An antibody approaching this site on a bacterial DUF3850 domain-containing protein faces a problem of mixed chemistry. Acidic and basic side chains lie among exposed strands and a tyrosine-rich loop, and any polar group that gives up its water on binding needs a suitable partner in return. The structures and binding effects described here all come from computer modelling, not from experiment.

The target sequence is: MRQHHDLKSIPDHFQPSTEGRKTFEIRKDDRNFQVGDTVTLHEYCYDYYTGRQVSGRISYIDRFAQQEGYVVFALEWIGMWIVQ

The starting antibody Fv is: VH: EVQLVESGAEVKKPGASVKVSCKASGYITSDSVIHWVRQAPGQRLEWMGWIDDLDGSTKYSQKFQDRVTITRDTSASTAYMELSSLRSEDTAIYYCARYVFGVKKTGGGRTPELTVYWGQGTLVTVSS VL: QSALTQPASVSGSPGQSITISCTGTSSDGEKFEAFSWFQQHPGKAPKLMLYDDSKRPSGVSSRFSGSKSGNTASLTISGLQAEDEADYYCSSSDSNYYSVFGGGTKLTVL

Predicted structure:
């Protein structure tokens, strides 16, 4: 069954995703990420959300050379939304 | 439901160090930022710093940056604050506050929702 | 050097509305983007009442509302009740992600 994940992203990491330059995330696998799952990144500033969002689908997952419990997954961007 | 339990009260002498722990129980994800805030008796809340559970990055108050270290153990869902070179004016209750960056599903959208959980506070007394 | 200034105390009678102000200043001209408000009863940890200037967490009464104009945030409590007697702190962060609390406002319900 395909799942959806809502994740937070700081501005310095969020902006490149909106521009299509960043197509991956490095995350603690506390949600059992799987290929085919969808992800929405929510931009935040440590004590508040900005309101910007970008969404994609996980296309590949790799654990090579990662800290224990962490994964890197690739994203195919479905679309970019700005929500207020 | 998330609950935060801080380590027990401490009595210290000037010049010593203290390390306060903040353990979370219940459902926990890496979507949190843990802030440390102290309150001297009868005084205002005073922000000391934060650690982002996501990547371990930190920010320290300029007042405390030379004496505070904030760390985390993600496998134990625990954050730590260590304050060194203690002085009598460091006598205070030390709180951890976990800012949880969640999402509320409404109608046809996904609305960001912030929740803040507080530990019970740890009294640190610094006296000769 | 950033600071948030609140009045030291505010009072009101049951059923009235009161407003607590919080004004940000910074020696570097930093802008405060979003304000939070915390309620603290004696001997207890603070509780989040408002975030992002005006949003209420689940479980917080609609009697609590907030707004911002420039670097001044306001917390309004309508239909004042005895249990609202507490200390209220505003909080925000600057563009360099330093957080700060206001000095606190003691609300007395007479």
């Amino acid at each position: 069954m395909r799942q959806h994940h809502d994740l937070k992203s700081i501005p310095d990491h969020f902006q490149p995703s909106t521009e299509g330059r960043k197509t991956f995330e490095i995350r603690k696998d506390d949600r059992n990420f799987q290929v085919g799952d969808t992800v929405t990144l929510h931009e935040y500033c440590y004590d508040y959300y900005t309101g910007r969002q970008v969404s994609g689908r996980i296309s590949y997952i790799d654990r090579f050379a990662q800290q224990e419990g962490y994964v890197v997954f690739a994203l195919e961007w479905i679309g970019m939304w700005i929500v207020q | 439901e998330v609950q935060l339990v801080e380590s027990g009260a401490e009595v210290k002498k000037p010049g010593a160090s203290v390390k306060v722990s903040c353990k979370a129980s219940g459902y926990i994800t890496s979507d949190s930022v843990i802030h440390w805030v102290r309150q001297a008796p009868g005084q205002r809340l005073e922000w000391m710093g934060w650690i982002d559970d996501l990547d371990g990055s930190t920010k320290y108050s300029q007042k405390f940056q030379d004496r505070v270290t904030i760390t985390r153990d993600t496998s134990a869902s625990t954050a730590y604050m260590e304050l060194s070179s203690l002085r009598s004016e460091d006598t205070a209750i030390y709180y951890c506050a976990r800012y949880v960056f969640g999402v509320k599903k409404t109608g046809g959208g996904r609305t960001p929702e912030l929740t803040v959980y507080w530990g019970q506070g740890t009294l640190v007394t610094v006296s000769s | 050097q950033s600071a948030l200034t609140q009045p030291a105390s505010v009072s009101g009678s049951p059923g009235q509305s009161i407003t607590i102000s919080c004004t940000g200043t910074s020696s570097d001209g930093e802008k405060f983007e979003a304000f939070s408000w915390f309620q603290q009863h004696p001997g207890k940890a603070p509780k989040l009442m408002l975030y992002d200037d005006s949003k209420r967490p689940s479980g917080v009464s609609s009697r609590f509302s907030g707004s911002k104009s420039g670097n001044t945030a306001s917390l309004t409590i309508s239909g004042l009740q005895a249990e609202d007697e507490a200390d209220y702190y505003c909080s925000s962060s600057d563009s360099n992600y330093y957080s700060v609390f206001g000095g606190g406002t003691k609300l007395t319900v007479l």

Numbering is sequential along each chain. Antibody residues are marked heavy or light, and unmarked residues belong to the target. Initially, heavy D31 and heavy D52 form salt bridges with R31 and K8, CDR-H3 reaches across to H4 and D6, and both chains meet the loop from Y44 to Y49. Each mutant is built on and compared with the best design so far, the incumbent. Replacements arrive in groups, so their individual contributions can only be inferred.

The first mutant combines heavy L114Q in CDR-H3 with light A34R in CDR-L1, and the modelled interface improves. Where leucine only grazes D47, heavy Q114 hydrogen-bonds to Y44. Light R34 keeps the alanine's contact with Y48 and also reaches the backbone of Y49 and T50. Both longer-reaching donors plausibly satisfy polar groups on the tyrosine loop, and both enter the incumbent.

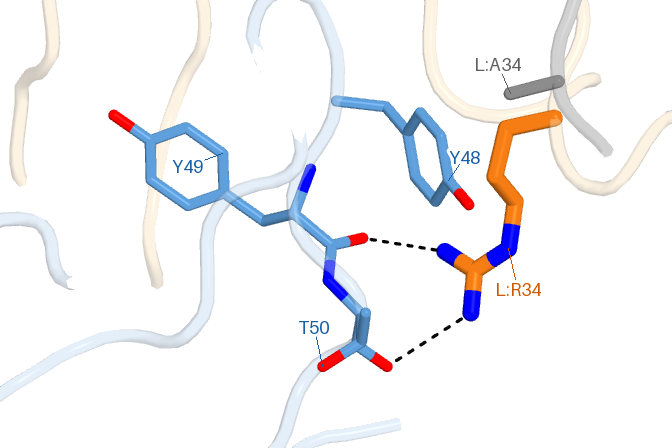
Light A34R beside Y48, Y49 and T50, with the old side chain gray, the new one orange and target residues blue. Throughout, dashed lines are the polar contacts of just the one model drawn; the discussion ignores those that don't recur across predictions.

With heavy D31R, L54F and Y99V, one in each heavy CDR, predicted affinity falls sharply. The model cannot place this mutant reliably, so its contacts are unknown. In the incumbent, heavy D31 pairs with R27 and R31, heavy L54 rests against R27, and heavy Y99 against D47. Putting arginine opposite two arginines is a plausible source of trouble.

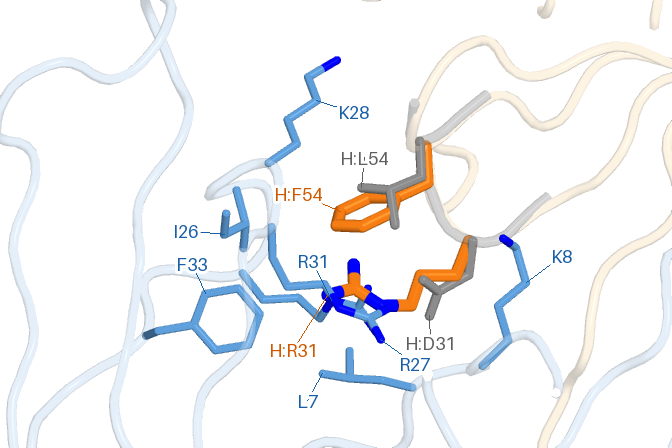
Heavy D31R and L54F, laid onto the earlier pose, near target K8, R27, K28 and R31.

Heavy S32D, L54E and V103K, again spanning the heavy CDRs, give a predicted gain. Heavy E54 exchanges the leucine's R27 contact and backbone bond to Y70 for salt bridges with K8 and R27, although it approaches the acidic E25. Heavy D32 remains marginal to K8, while heavy K103 loses the valine's contact with D6. Added negative charge may suit the basic patch, and all three replacements carry forward.

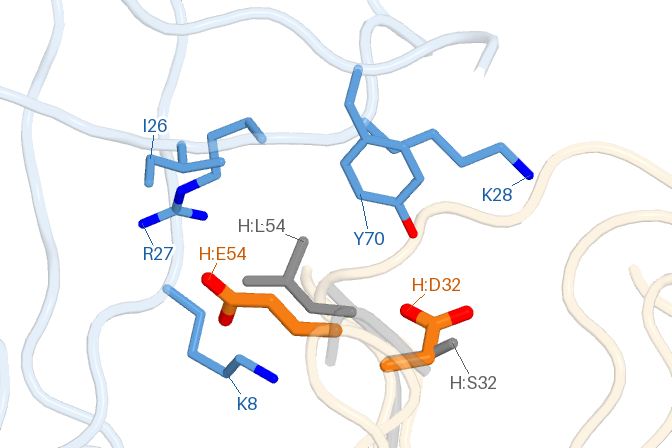
Heavy L54E and S32D near K8, R27, K28 and Y70.

The CDR-H3 mutant heavy F101Y, G107H and G108S is expected to be a much weaker binder. Heavy Y101 gains a hydrogen bond to the D6 backbone but loses the phenylalanine's contacts with L7 and K8. Heavy H107 finds no stable partner, and heavy S108 only skims the surface. Side chains at these glycine positions may hinder the loop's approach to the target strands.

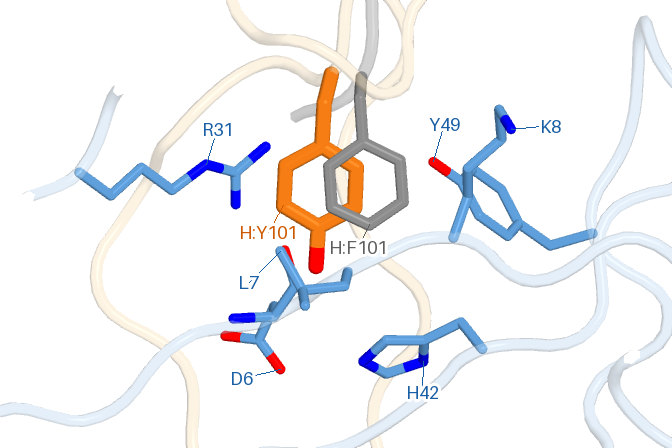
Heavy F101Y among D6, L7, K8, H42 and Y49.

Light E33M, K55Y and S92D, one in each light CDR, produce a large predicted loss. Light M33 meets Y48 as the glutamate does, and light Y55 gives up a faint contact with Q84. Light D92 turns a marginal, neutral contact with D47 into a meeting of like charges, the likeliest liability.

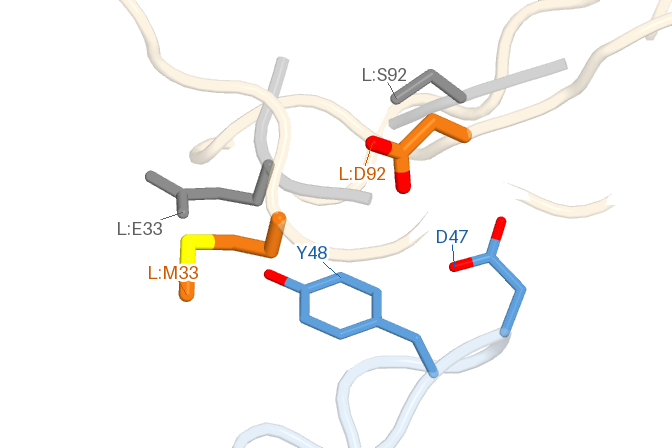
Light E33M and S92D beside D47 and Y48.

When heavy S57E in CDR-H2 joins heavy K103I and K105S in CDR-H3, the modelled interface deteriorates. Heavy E57 gains a hydrogen bond to Y46, and heavy I103 settles against D6 and H42. However, heavy S105 loses the lysine's hold on Q3 and H4, and both heavy E54 salt bridges disappear. These losses apparently outweigh the additions.

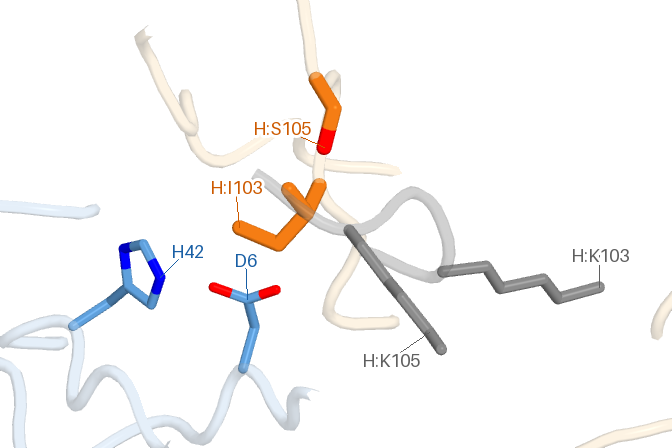
Heavy K105S and K103I near D6 and H42, with the old binder laid onto the new pose.

Heavy D55L in CDR-H2 and light S93R in CDR-L3 make a far poorer predicted binder. The leucine firms up faint contacts with I10 and H13, but heavy E54 loses its bridge to K8. Light R93 abandons the serine's hydrogen bond to D47 and bonds to Y48 instead. Despite its complementary charge, arginine may be too long to engage D47 from here.

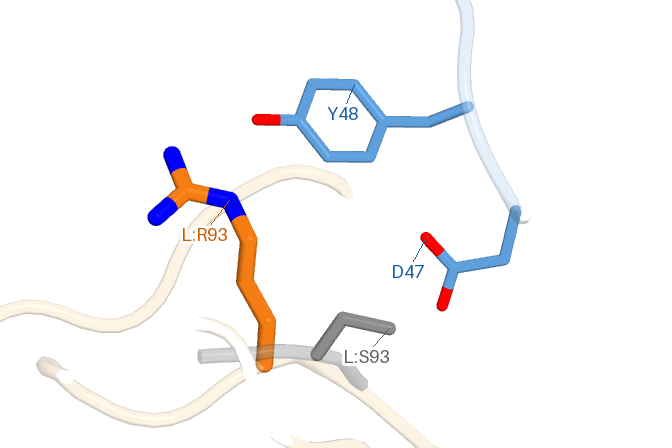
Light S93R beside D47 and Y48.

Predicted affinity rises with light E33G in CDR-L1 and light S99K in CDR-L3. Light K99 converts the serine's hydrogen bond to D47 into a salt bridge, while the glycine largely relinquishes Y48. Both replacements make the light chain more positive near an acidic target residue, which may compensate for heavy E54 losing K8. This mutant becomes the incumbent.

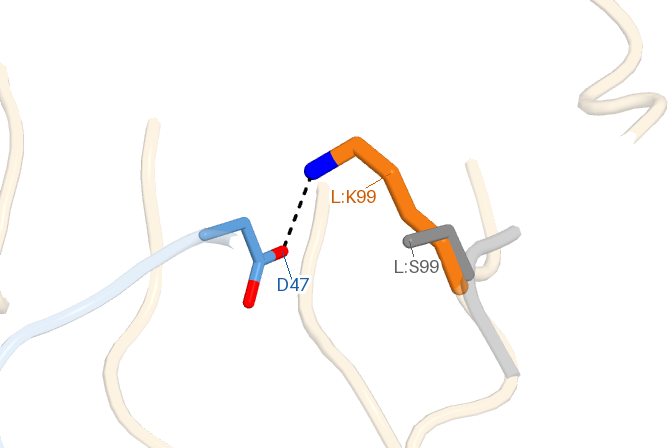
Light S99K beside D47.

Pairing heavy G107D in CDR-H3 with light D52V in CDR-L2 makes the modelled interface deteriorate severely. Light V52 is peripheral to Y49, much like the aspartate. Heavy D107 loses the glycine's slight contact with H4 and D6, and neighbouring heavy K105 and heavy T106 lose hydrogen bonds to the same residues. As with histidine, a side chain here may displace the loop.

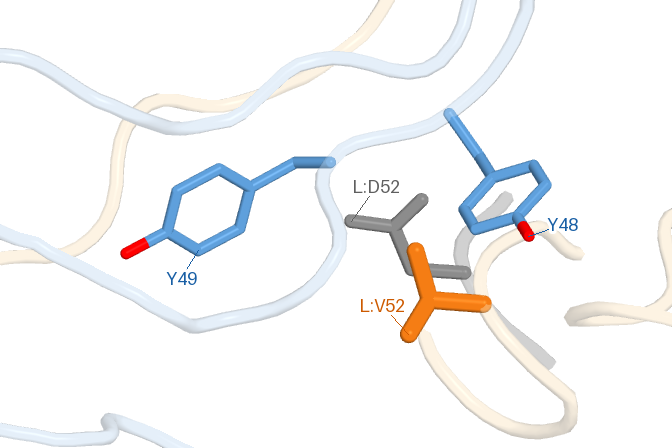
Light D52V near Y48 and Y49.

A large predicted loss follows heavy H35L in CDR-H1, heavy G109F in CDR-H3 and light Y97F in CDR-L3. Heavy L35 cannot reproduce the histidine's hydrogen bond to the Y46 backbone. Heavy F109 trades a backbone bond to Q53 for contact with H42, and light F97 retains P11 and C45 but loses Y46. The whole pose shifts, suggesting that polar anchors help set its orientation.

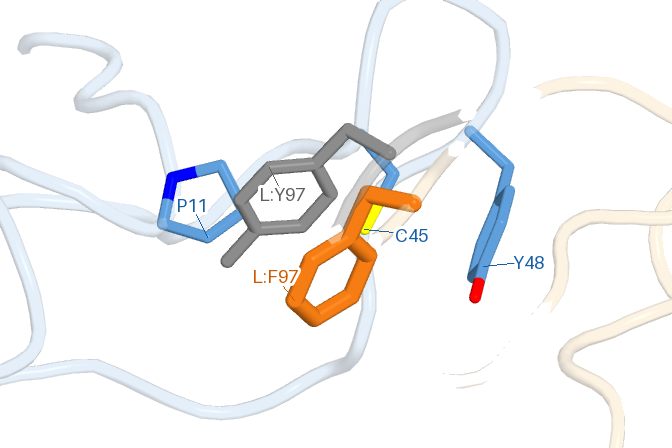
Light Y97F near P11, C45 and Y48, with the old binder laid onto the new pose.

For heavy T106S in CDR-H3 with light D52L in CDR-L2, predicted affinity drops steeply. Light L52 makes fuller contact with Y48, but heavy S106 loses the threonine's backbone and side-chain bonds to D6, and heavy D31 loses R27. Serine keeps the hydroxyl, so the threonine's branched shape may help position it.

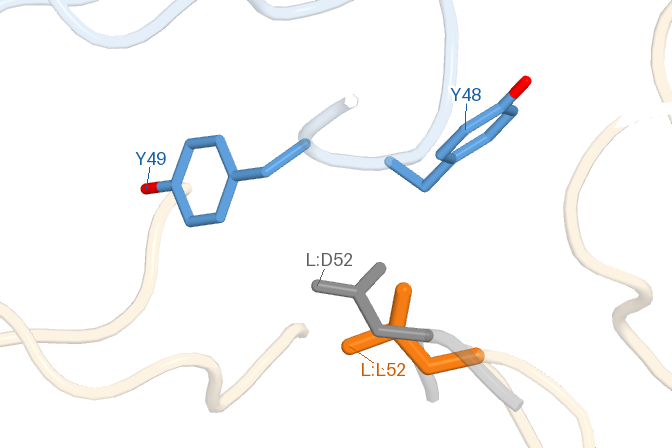
Light D52L beside Y48 and Y49.

Heavy D52T in CDR-H2, together with light S93R, is expected to give a weaker binder. Heavy T52 exchanges a salt bridge with K8 for contact with I10, although heavy D32 takes over that bridge. Light R93 again lies against Y48 and forfeits the bond to D47, a recurring loss that points to the value of the short serine.

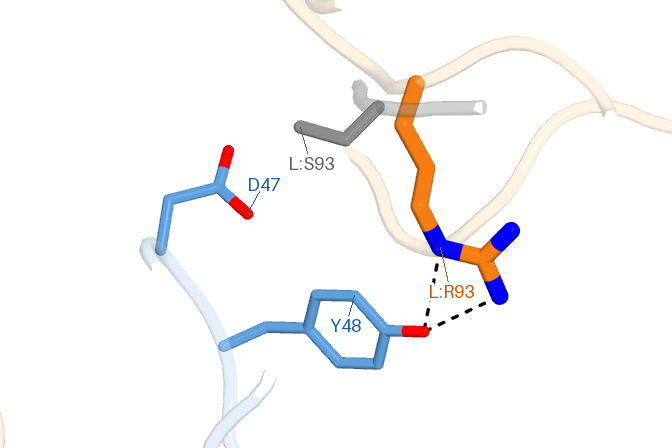
Light S93R next to D47 and Y48.

The mutant carrying heavy Y99N and G109H in CDR-H3 and light R34T is a poorer predicted binder. Heavy N99 hydrogen-bonds to D47 in place of the ring contact, and heavy H109 meets W81 while losing the backbone bond to Q53. Light T34 still touches Y48 but apparently lacks the reach to bond with the Y49 and T50 backbone.

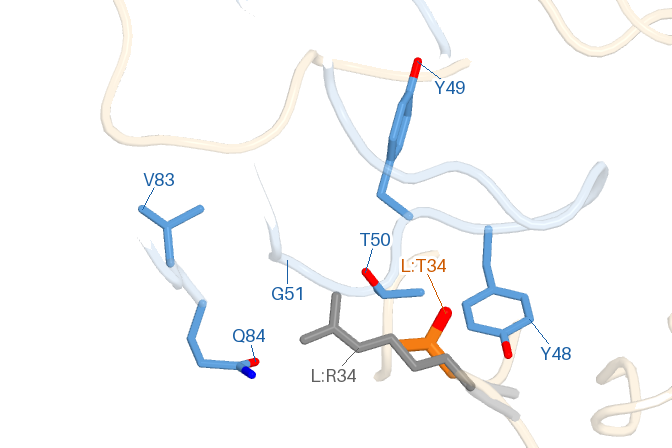
Light R34T near Y48, Y49 and T50.

Heavy F101L and P112S, both in CDR-H3, bring a marked fall in predicted affinity. Each keeps Y49, but the leucine loses D6 and the serine loses H42. Heavy K105 and heavy T106 also lose hydrogen bonds to H4 and D6. The broad phenyl ring and rigid proline may brace the loop against this strand.

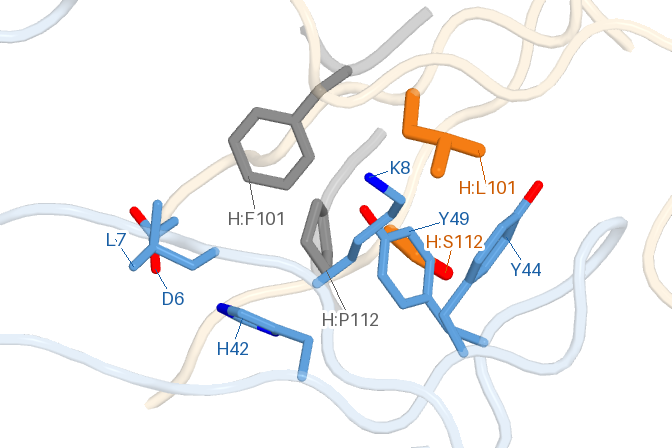
Heavy F101L and P112S among D6, K8, H42 and Y49.

The modelled interface improves with heavy D52W and E54L in CDR-H2, which enter the incumbent. Both give up salt bridges, to K8 and R27 respectively. Heavy W52 lies against I10 and Y46, whereas the earlier threonine reaches only I10. The restored heavy L54 recovers its R27 contact and backbone bond to Y70. Burying more nonpolar surface plausibly repays the lost ion pairs, and position 54 of the heavy chain appears to tolerate either leucine or glutamate, depending on context.

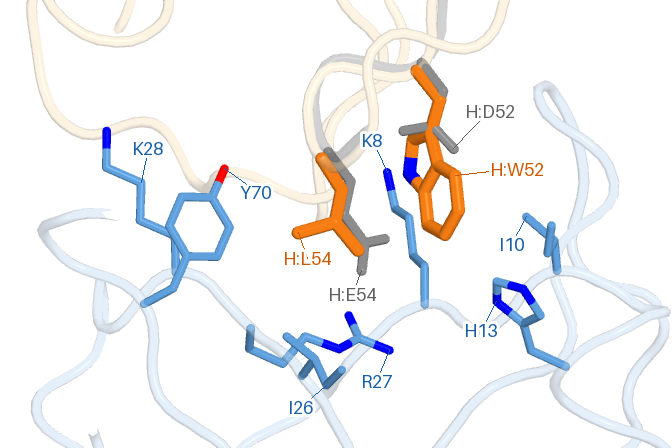
Heavy D52W and E54L near K8, I10, R27 and Y70.

Heavy L54I in CDR-H2 and light R34Y in CDR-L1 yield a predicted loss. Isoleucine preserves the leucine's contacts. Light Y34 spreads across Y48, Y49 and T50 but lacks the arginine's backbone hydrogen bonds. Threonine also lacks them, suggesting that these bonds matter more than bulk.

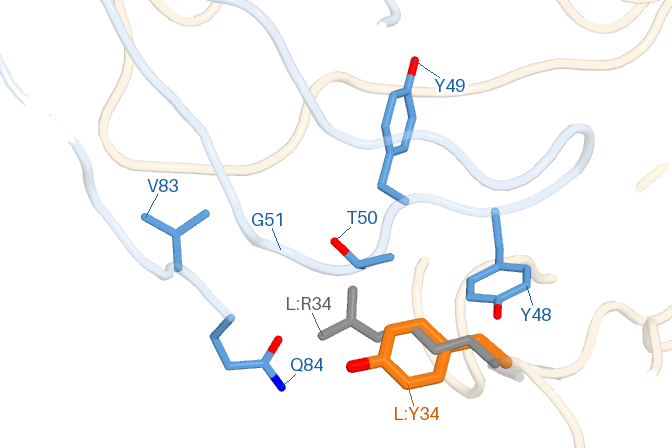
Light R34Y against Y48, Y49 and T50.

With heavy Y99K and P112N in CDR-H3, the design is expected to be a far weaker binder. Heavy K99 bonds to the D47 backbone without forming a salt bridge, and the tyrosine's backbone bond to K8 is lost. Heavy N112 leaves both H42 and Y49, while the loop's bonds to Q53 vanish, again consistent with a structural role for proline.

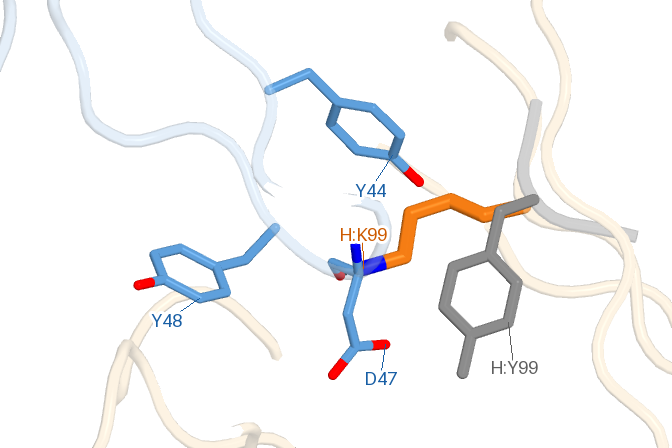
Heavy Y99K near Y44, D47 and Y48.

Heavy D31G in CDR-H1 and T106Y in CDR-H3 lower predicted affinity greatly. Glycine surrenders the salt bridges with R27 and R31 and the hydrogen bond to the K8 backbone. Heavy Y106 stays against D6 and keeps its backbone bond, but loses the side-chain bond. Both replacements thus remove well-matched polar interactions, a likely cause of the decline.

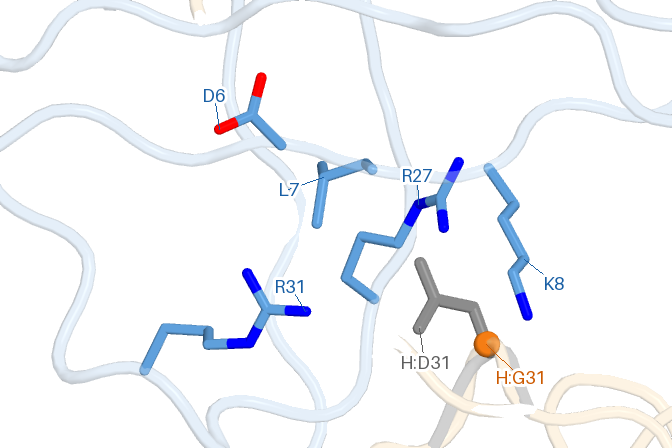
Heavy D31G near K8, R27 and R31.

The best design overall is the incumbent established by heavy D52W and E54L. It differs from the start by heavy S32D, D52W, V103K and L114Q and light E33G, A34R and S99K. It is a far better predicted binder than the starting antibody, and its interface is modelled with confidence.

Its sequence is: VH: EVQLVESGAEVKKPGASVKVSCKASGYITSDDVIHWVRQAPGQRLEWMGWIWDLDGSTKYSQKFQDRVTITRDTSASTAYMELSSLRSEDTAIYYCARYVFGKKKTGGGRTPEQTVYWGQGTLVTVSS VL: QSALTQPASVSGSPGQSITISCTGTSSDGEKFGRFSWFQQHPGKAPKLMLYDDSKRPSGVSSRFSGSKSGNTASLTISGLQAEDEADYYCSSSDSNYYKVFGGGTKLTVL

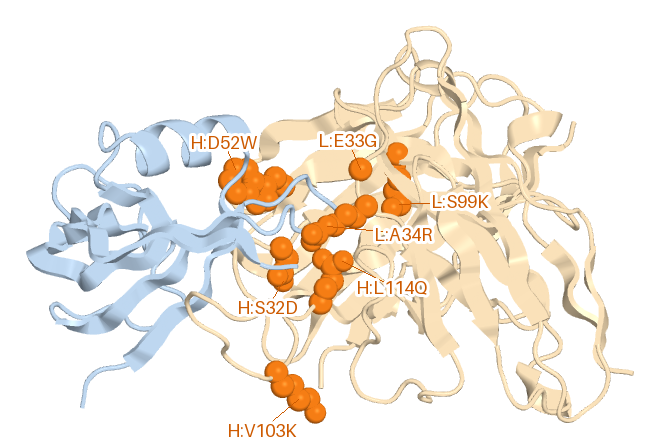
The final complex, with the target pale blue, the binder pale orange and side chains that differ from the start as orange spheres.

The predictions favor a binder that matches each part of this site separately. The basic patch at R27 and R31 suits an aspartate at heavy 31, while I10 and Y46 suit a large aromatic at heavy 52, with leucine beside it at heavy 54. Around D47, the preferred partners are lysine at light 99, a short hydroxyl at light 93 and tyrosine at heavy 99. The rest of the tyrosine loop favors hydrogen-bond donors, namely heavy H35, heavy Q114 and light R34, with light Y97 adding an aromatic face. Along the target strands, the preferred CDR-H3 keeps heavy F101, K105, T106 and P112, together with glycines at heavy 107 to 109 that bond through their backbone. The modelled outcomes argue against side chains on those glycines, added acid beside D47, loss of the acid facing R27 and R31, and extra bulk obtained at the expense of hydrogen bonds to the tyrosine loop.